# Mutating a nanobody against RQC P-site tRNA stabilizing factor

Target, the RQC P-site tRNA stabilizing factor from Bacillota: MRVDKFLKNSRIIKRRSVAKEACDSQRVMVNGKAAKAGTELAVGDRIDIEFGNSSISVIVDALLDSAKKDDAASMYHAIN

Starting nanobody, numbered sequentially: QVQLVESGGGLVQAGGSLRLSCAASGRTSSIYYMAWFRQAPGKEREFVAAVSWGGSTYYADSVKGRFTISRDNAKNTVFLQMNSLKPEDTAVYYCAADEDKRGLFHQYAMDYWGQGTQVTVSS

Here is the predicted structure of the unmutated complex.
Amino acid sequence: MRVDKFLKNSRIIKRRSVAKEACDSQRVMVNGKAAKAGTELAVGDRIDIEFGNSSISVIVDALLDSAKKDDAASMYHAIN
Amino acid sequence: QVQLVESGGGLVQAGGSLRLSCAASGRTSSIYYMAWFRQAPGKEREFVAAVSWGGSTYYADSVKGRFTISRDNAKNTVFLQMNSLKPEDTAVYYCAADEDKRGLFHQYAMDYWGQGTQVTVSS
Repeated sequence: MRVDKFLKNSRIIKRRSVAKEACDSQRVMVNGKAAKAGTELAVGDRIDIEFGNSSISVIVDALLDSAKKDDAASMYHAIN
Repeated sequence: QVQLVESGGGLVQAGGSLRLSCAASGRTSSIYYMAWFRQAPGKEREFVAAVSWGGSTYYADSVKGRFTISRDNAKNTVFLQMNSLKPEDTAVYYCAADEDKRGLFHQYAMDYWGQGTQVTVSS
């Protein structure tokens, strides 16, 4: 699953175009490396995202194709 | 949908106080968090404070002890009491709303935005 799709489906970033922009602005790291919007994820990957003066770090728990709101929280867990 | 309208911005001297208000209208039953963000010139929009439907409050470290967020669920209105204002608090303040209970308080996780109100703190 592409990282931009994951961020949208998990509702970490609610718009895919904004998720792509975050990657293009080098705000998204996958396993310690700057990710592009099309970077492919695996379960267990670490994602770090910068939001100006704040950040979030998560571990990928599931790669769900469904954009259902109820499933979004099961896709990751926070580690900070 | 949901509309958010801010009021209460203005010019104030350092050490002064202001109270911001934000009224929500439309499909407001879907809103779990109401929040305030701010954007200073040349900076990114940053989280200031949030309050849940149940009354739990959250603050950015830079405003803890000076700002108080509160919510009137009957009026669908959120307030930000800003005390001990500093020139660094100068920004456009935005009301925001989030339908998700997880409370990811960053600008990309908000579902709805107001148009903003200017707060200027002179030294």

The structures and binding effects described here all come from computation, with nothing measured.

## CDR3 and the surface around target Phe51

Round 1 put tryptophan in place of the binder's Tyr108 and serine in place of Ala109. I'd call the pair a predicted winner for binding, and it became the template for further mutations. Tyr108 had rested against target Ile13, Val18 and Phe51, making a backbone hydrogen bond with Lys14. The larger tryptophan kept all of this and also reached target Ala22 and Arg27. Ser109 retained alanine's backbone bond to target Lys14 and added a hydrogen bond to the Ile12 backbone. Either gain may have outweighed the hydrogen bonds lost at binder Glu44 and His106.

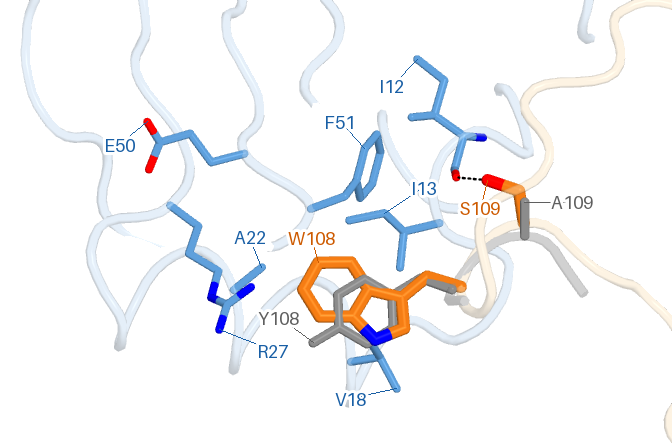
Tryptophan in place of Tyr108 and serine in place of Ala109 near target Ile12, Ala22, Arg27 and Phe51, with old side chains gray, new ones orange and target residues blue. Throughout, dashed lines are the polar contacts of just the one model drawn; some don't hold up in repeat predictions, and the text doesn't count them.

Round 2 tried arginine in place of Trp53 in CDR2, with glutamate in place of Asp100 and asparagine in place of Arg102 in CDR3. Within the binder, these changes decreased predicted affinity, and the template stayed. Asp100 had formed salt bridges with target Arg11 and Lys14. The longer glutamate lost Lys14 and leaned on target Lys69, a plausible cost. Asn102 traded packing on target Ala73 and Tyr76 for a hydrogen bond to Tyr76, while neither residue at binder position 53 made steady contact.

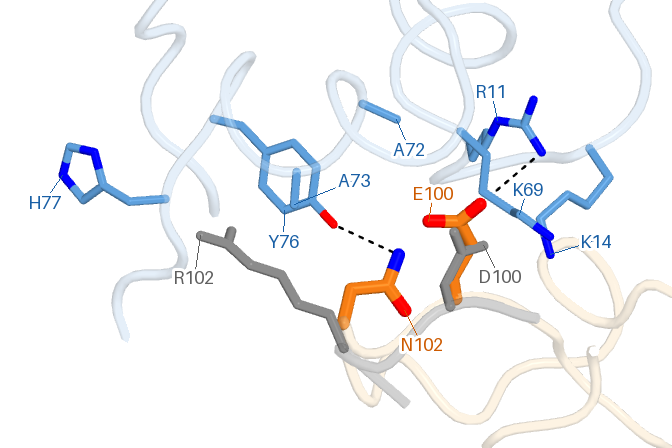
Glutamate in place of Asp100 and asparagine in place of Arg102, with target Arg11, Lys14, Lys69 and Tyr76.

Round 3 again used arginine in place of Trp53 and asparagine in place of Arg102, now with isoleucine in place of Leu104. This set outperformed the template in the predictions and replaced it. Isoleucine kept leucine's contacts with target Ile12 and Ile56 and added Phe51, suggesting a better fit to this hydrophobic surface. Arg53 still had no steady partner, and Asn102 only grazed target Arg11 and Tyr76. The contrast with round 2 pointed to gaining Ile104, keeping Asp100, or both.

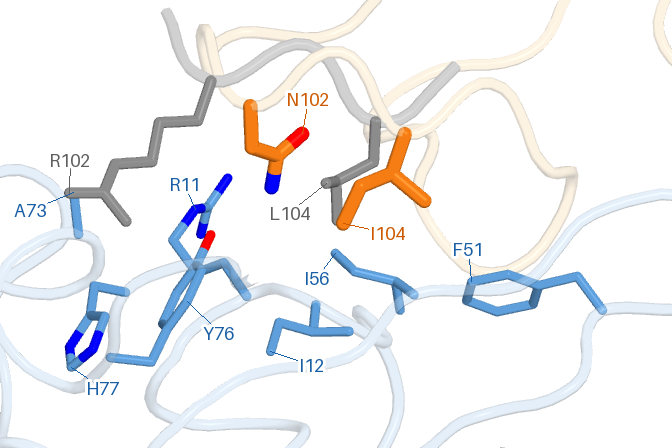
Isoleucine in place of Leu104 and asparagine in place of Arg102, with target Ile12, Phe51, Ile56 and Tyr76.

Round 4 introduced asparagine in place of Asp100 and tyrosine in place of Trp108. I'd call this a heavy loser for predicted binding. No reliable complex emerged, so the new contacts were unknown. Asparagine resembles aspartate in shape but lacks the charge that paired with target Arg11 and Lys14, and tyrosine had earlier fallen short of target Ala22 and Arg27. Both could have mattered.

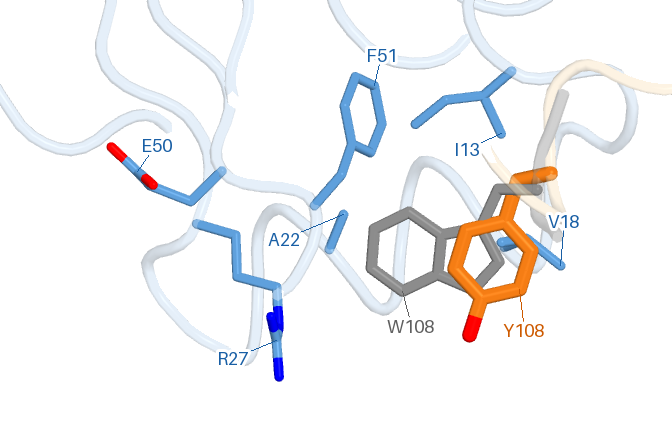
Tyrosine in place of Trp108, with target Ile13, Val18, Ala22, Arg27 and Phe51.

Round 5 placed tyrosine in place of Glu99, glycine in place of Asn102 and leucine in place of His106. Together they sharply decreased the binder's expected affinity, and its position on the target became uncertain. The mutations removed the acid that paired with target Lys69 and the ring that lay against target Phe51. Glycine may also have loosened the loop.

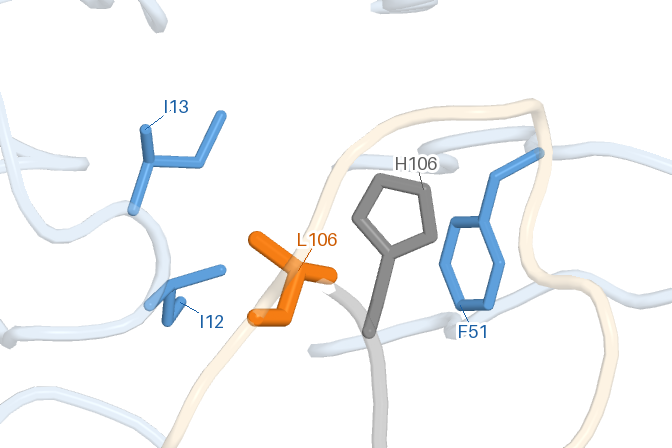
Leucine in place of His106, with target Ile12, Ile13 and Phe51.

Round 6 tested phenylalanine in place of Ile104 and leucine in place of Trp108. The set was predicted to underperform the template by a wide margin. Phe104 kept target Ile12 and Ile56 but exchanged Phe51 for Tyr76. Leu108 held target Ile13, Val18 and Phe51 without reaching Ala22 or Arg27. Both new residues were hydrophobic, so shape and reach seemed to matter beyond greasiness alone.

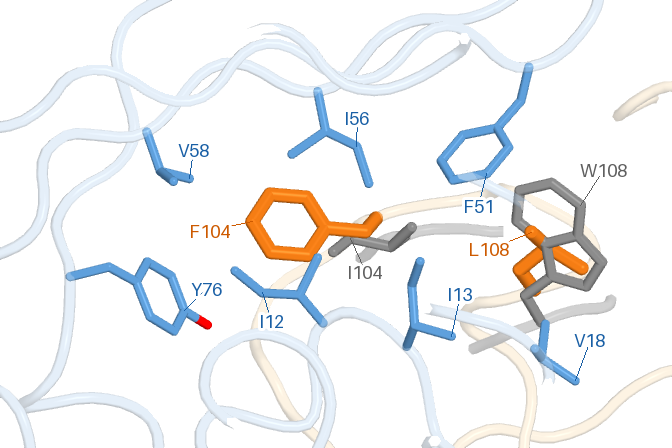
Leucine in place of Trp108 and phenylalanine in place of Ile104, with target Ile12, Val18, Phe51 and Tyr76.

## The ends and middle of CDR3, with CDR1

Round 7 put methionine in place of His106 and glutamate in place of Asp111. I'd call the combination a substantial loser in modelled binding. Methionine left target Phe51 for Ser54 and Ile56, and binder Ile104 lost Phe51 too. Asp111 had packed against target Lys14 and formed salt bridges with it and Arg11, whereas glutamate kept only the Arg11 bridge. As at binder position 100, the longer acid appeared less suited to serving both basic residues.

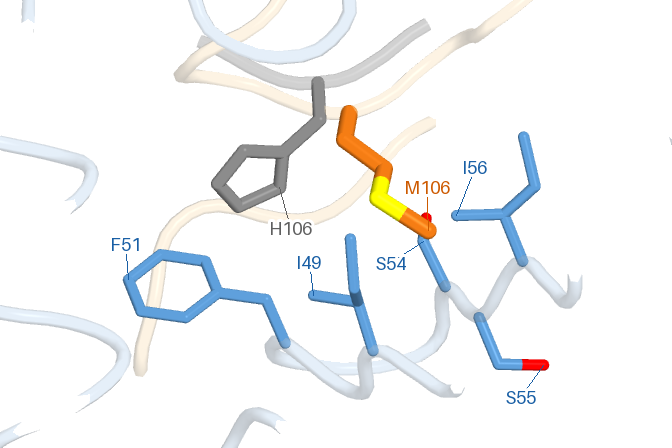
Methionine in place of His106, with target Phe51, Ser54 and Ile56.

Round 8 tried alanine in place of Ser30 in CDR1 and valine in place of Ser109. These changes greatly decreased predicted affinity and left no dependable model of the complex. Ser30 had only brushed target Lys69, making position 109 the likelier cause. Valine has no hydroxyl to offer the target's Ile12 backbone, and its branched side chain might have crowded the neighboring backbone bonds to target Lys14.

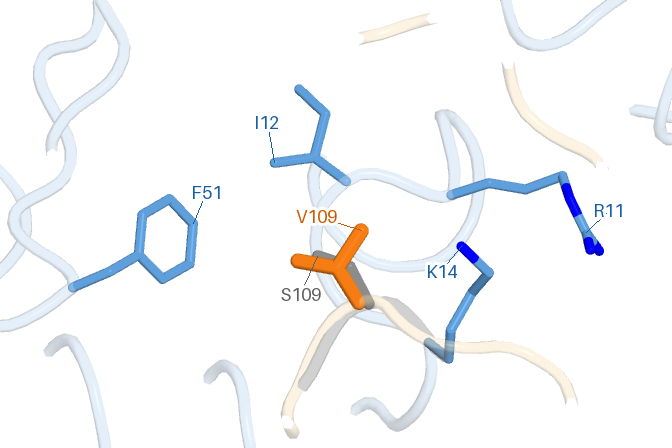
Valine in place of Ser109, with target Arg11, Ile12, Lys14 and Phe51.

Round 9 combined phenylalanine in place of His106, valine in place of Trp108 and aspartate in place of Met110. Against the template, the computed standing was far lower, with no trustworthy binding arrangement. Valine is much too small to cover tryptophan's span from target Ile13 to Arg27. Its effect could not be separated from changing the ring beside target Phe51 or adding a charge where methionine had skimmed target Lys14.

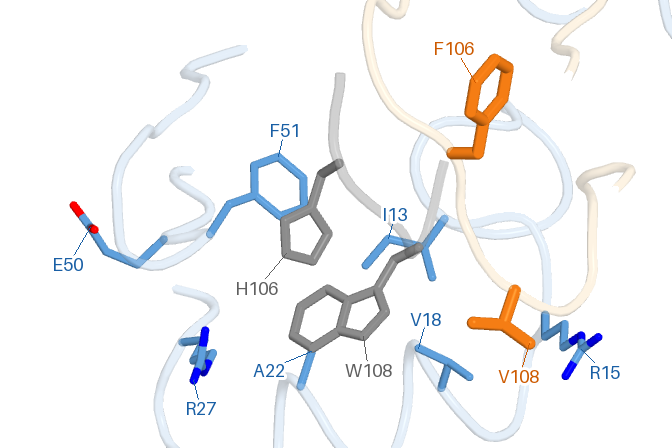
Valine in place of Trp108 and phenylalanine in place of His106, laid onto the earlier design's pose beside target Ile13, Val18, Arg27 and Phe51.

Round 10 used glutamate in place of Asp100, phenylalanine in place of His106 and phenylalanine in place of Met110. I'd call these decided losers as a group for predicted binding. Phe106 spread from target Phe51 onto Ile49, Ser54, Ser55 and Ile56, and new backbone hydrogen bonds appeared nearby. However, binder Trp108 lost target Ala22 and Arg27, binder Ile104 lost Phe51, and Glu100 again missed Lys14. Phe110 found no lasting partner. The added contacts apparently came at the expense of more useful ones.

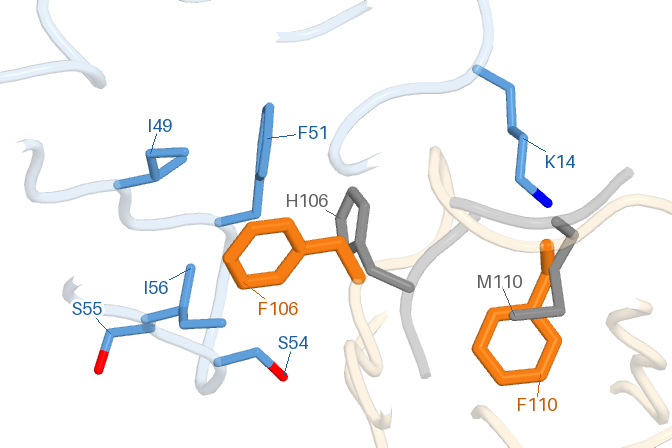
Phenylalanine in place of both His106 and Met110, with target Lys14, Ile49, Phe51 and Ile56.

Round 11 introduced valine in place of Ile104 and aspartate in place of Ser109. Within the binder, the pair caused a steep fall in expected affinity, and the complex could not be modelled with confidence. Valine offers less surface to target Ile12, Phe51 and Ile56. Aspartate would put a negative charge beside the target's Ile12 backbone, whose carbonyl oxygen is better served by a donor such as serine.

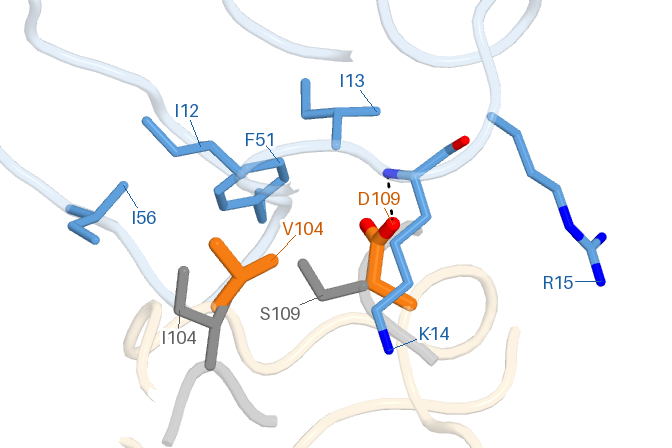
Aspartate in place of Ser109 and valine in place of Ile104, with target Ile12, Lys14, Phe51 and Ile56.

## Around target Arg11, Lys14 and Lys69

Round 12 placed isoleucine in place of Ser30 and glycine in place of Asp100. This set fell far behind the template in the predictions. Neither new residue held a steady contact. Serine's touch on target Lys69 had been faint, but removing Asp100 erased its salt bridges to target Arg11 and Lys14. Binder Asp111 also lost Arg11, suggesting that Asp100 helped position that arginine for its other partner.

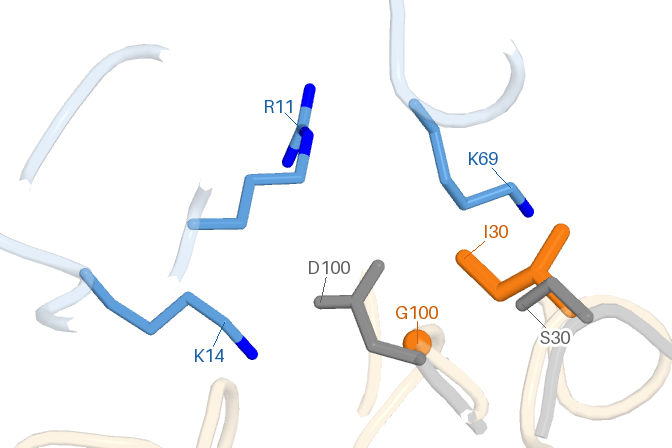
Glycine in place of Asp100 and isoleucine in place of Ser30, with target Arg11, Lys14 and Lys69.

Round 13 tested leucine in place of Glu99, glutamate in place of Asp100 and valine in place of Ile104. I'd call the trio a major loser for computed binding, and it gave no convincing complex. Leucine could not keep the salt bridge to target Lys69, Glu100 had missed target Lys14 in earlier models, and valine reduced the hydrophobic bulk near target Phe51. Any of these might have contributed.

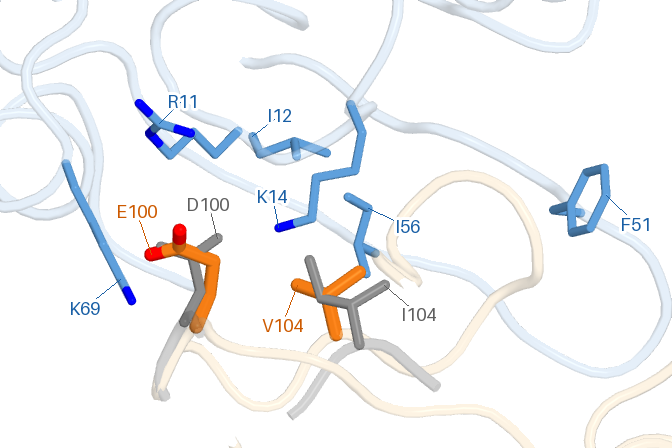
Glutamate in place of Asp100 and valine in place of Ile104, with target Arg11, Lys14, Phe51 and Lys69.

Round 14 put aspartate in place of Ser30 and lysine in place of Gly103. These changes increased the binder's predicted affinity, and the variant became the template. Their contacts did not explain why. Asp30, like serine, only skirted target Lys69, and Lys103, like glycine, had no steady target partner. Longer-range attraction to Lys69 or a less flexible CDR3 remained possibilities.

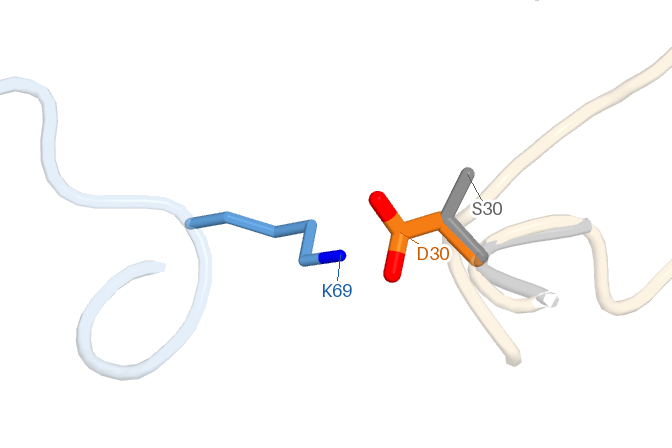
Aspartate in place of Ser30, with target Lys69.

Round 15 tried lysine in place of Glu99, valine in place of Asp100 and phenylalanine in place of Trp108. The set was predicted to underperform the new template badly. Lys99 brought a like charge toward target Lys69 and hardly met it. Val100 rested against target Arg11 and Lys14 but could form no salt bridges. Phe108, like tyrosine and leucine before it, covered target Ile13, Val18 and Phe51 while missing Ala22 and Arg27.

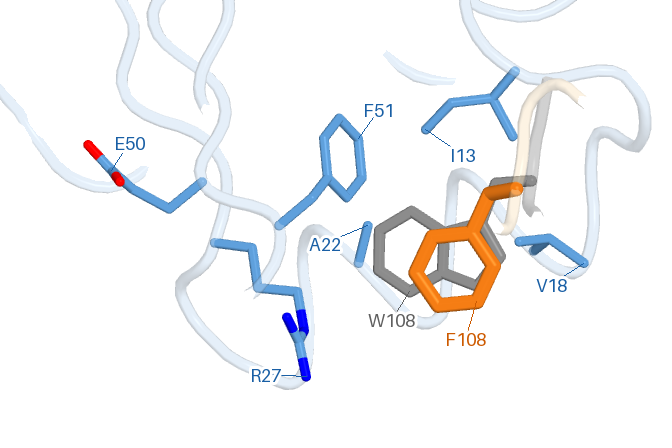
Phenylalanine in place of Trp108, with target Ile13, Val18, Ala22, Arg27 and Phe51.

## Binder positions 108 and 109 and the acidic stretch of CDR3

Round 16 used methionine in place of Trp108 and valine in place of Ser109. I'd call this pair a big loser for predicted binding, with no reliable placement on the target. A flexible methionine lacks tryptophan's broad, flat face, and valine again removed the hydroxyl beside target Ile12. Both lay in the segment whose backbone bonded to target Lys14, which may therefore have been disturbed.

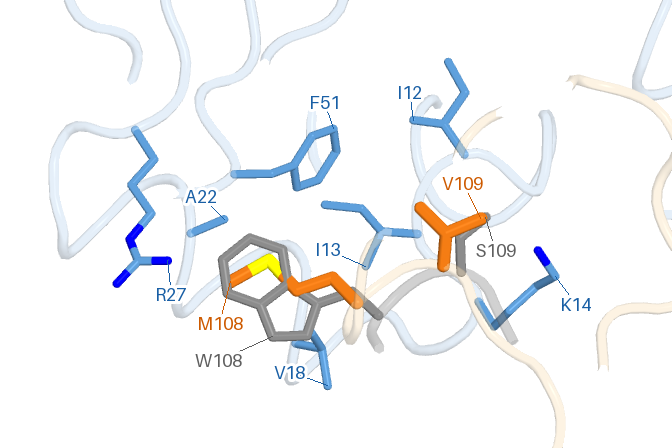
Methionine in place of Trp108 and valine in place of Ser109, with target Ile12, Lys14, Ala22 and Arg27.

Round 17 introduced leucine in place of Asp100 and histidine in place of Asn102. The changes strongly decreased modelled affinity. Leucine lay against target Arg11 and Lys69 without replacing aspartate's salt bridges, and binder Asp111 again lost Arg11. In this template Asn102 had hydrogen-bonded to target Tyr76, which histidine merely brushed. Nonpolar packing seemed a poor exchange for charge pairing here.

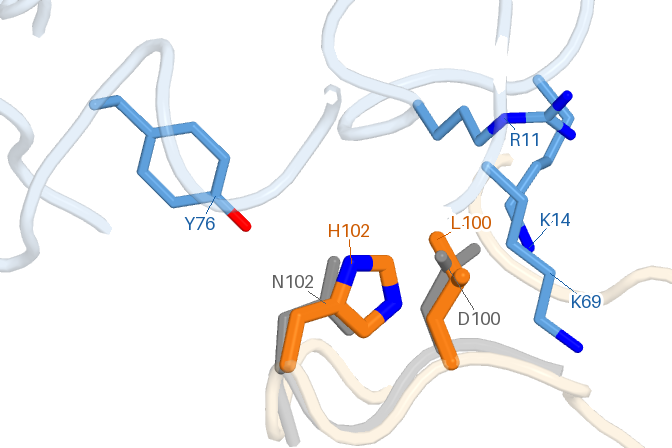
Leucine in place of Asp100 and histidine in place of Asn102, with target Arg11, Lys14, Lys69 and Tyr76.

Round 18 placed aspartate in place of Glu99 and arginine in place of Trp108. The predicted standing was far below the template's, and the binding arrangement was unresolved. Aspartate kept the charge but may have been too short for target Lys69. Arginine brought a positive charge to a largely hydrophobic patch bordered by target Arg27, where it would probably be unwelcome.

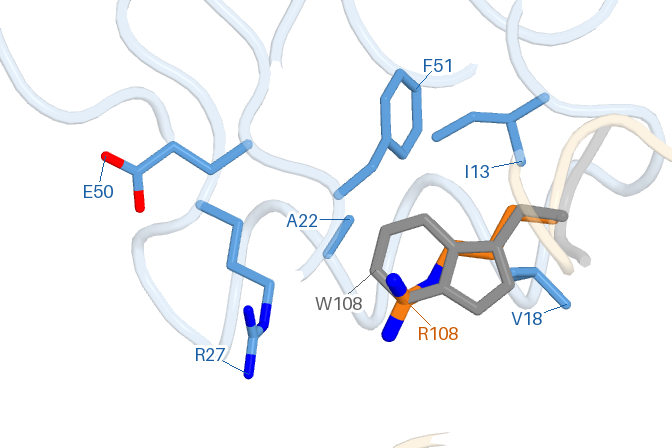
Arginine in place of Trp108, with target Ile13, Val18, Arg27 and Phe51.

Round 19 tested glutamine in place of Glu99 and glycine in place of Asp100. I'd call this a heavy loser for expected binding. Glutamine, similar in size to glutamate but neutral, lost the salt bridge to target Lys69 and only grazed it. Gly100 made just a glancing contact with target Lys14, and binder Asp111 once more let go of Arg11. The loss of these charge pairs was the likely cause.

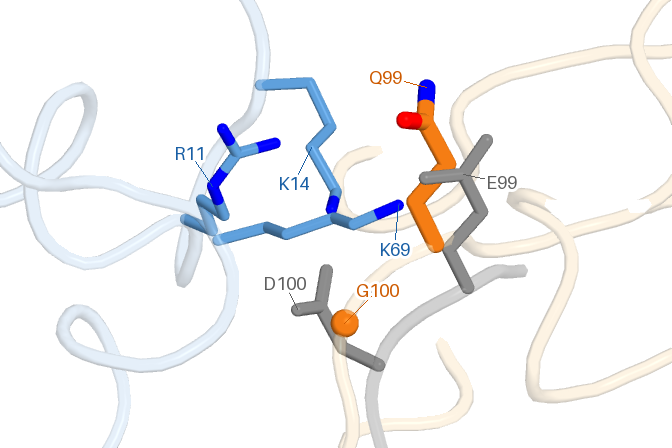
Glycine in place of Asp100 and glutamine in place of Glu99, with target Arg11, Lys14 and Lys69.

## The whole interface

The best design was the template from round 14: QVQLVESGGGLVQAGGSLRLSCAASGRTSDIYYMAWFRQAPGKEREFVAAVSRGGSTYYADSVKGRFTISRDNAKNTVFLQMNSLKPEDTAVYYCAADEDKNKIFHQWSMDYWGQGTQVTVSS

It carried Trp108 and Ser109 from round 1, Arg53, Asn102 and Ile104 from round 3, and Asp30 and Lys103 from round 14. Its predicted binding was far better than the starting nanobody's, although the modelled interface was only moderately confident.

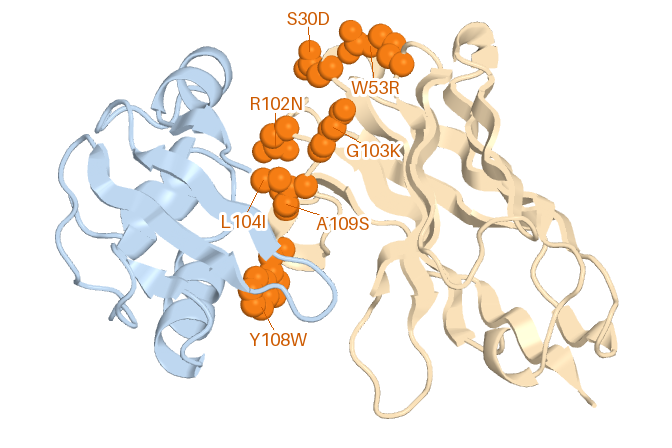
The final complex, with the target pale blue, the binder pale orange and the side chains that differ from the start as orange spheres.

Because mutations always came in groups, the preferences at single positions were inferences. The predictions favored acidic binder residues against the target's basic ones: Asp100 and Asp111 with Arg11 and Lys14, and Glu99 with Lys69. Asp98 with target Lys14 and framework Glu44 with target Arg27 also formed salt bridges, but neither was varied.

On the hydrophobic surface, the predictions favored a broad tryptophan at binder position 108, spanning target Ile13, Val18, Ala22, Arg27 and Phe51. Beside it they favored isoleucine at 104 against target Ile12, Phe51 and Ile56, and histidine at 106, which packed on Phe51 and bonded to its backbone. Small polar residues suited the remaining contacts, with Ser109 bonding to the target's Ile12 and Lys14 backbone and Asn102 to target Tyr76.

The predictions argued against neutralizing or resizing the acids at binder positions 99, 100 and 111, replacing Trp108, putting valine or aspartate at 109, and gaining contacts at 106 while loosening its neighbors' hold on the target.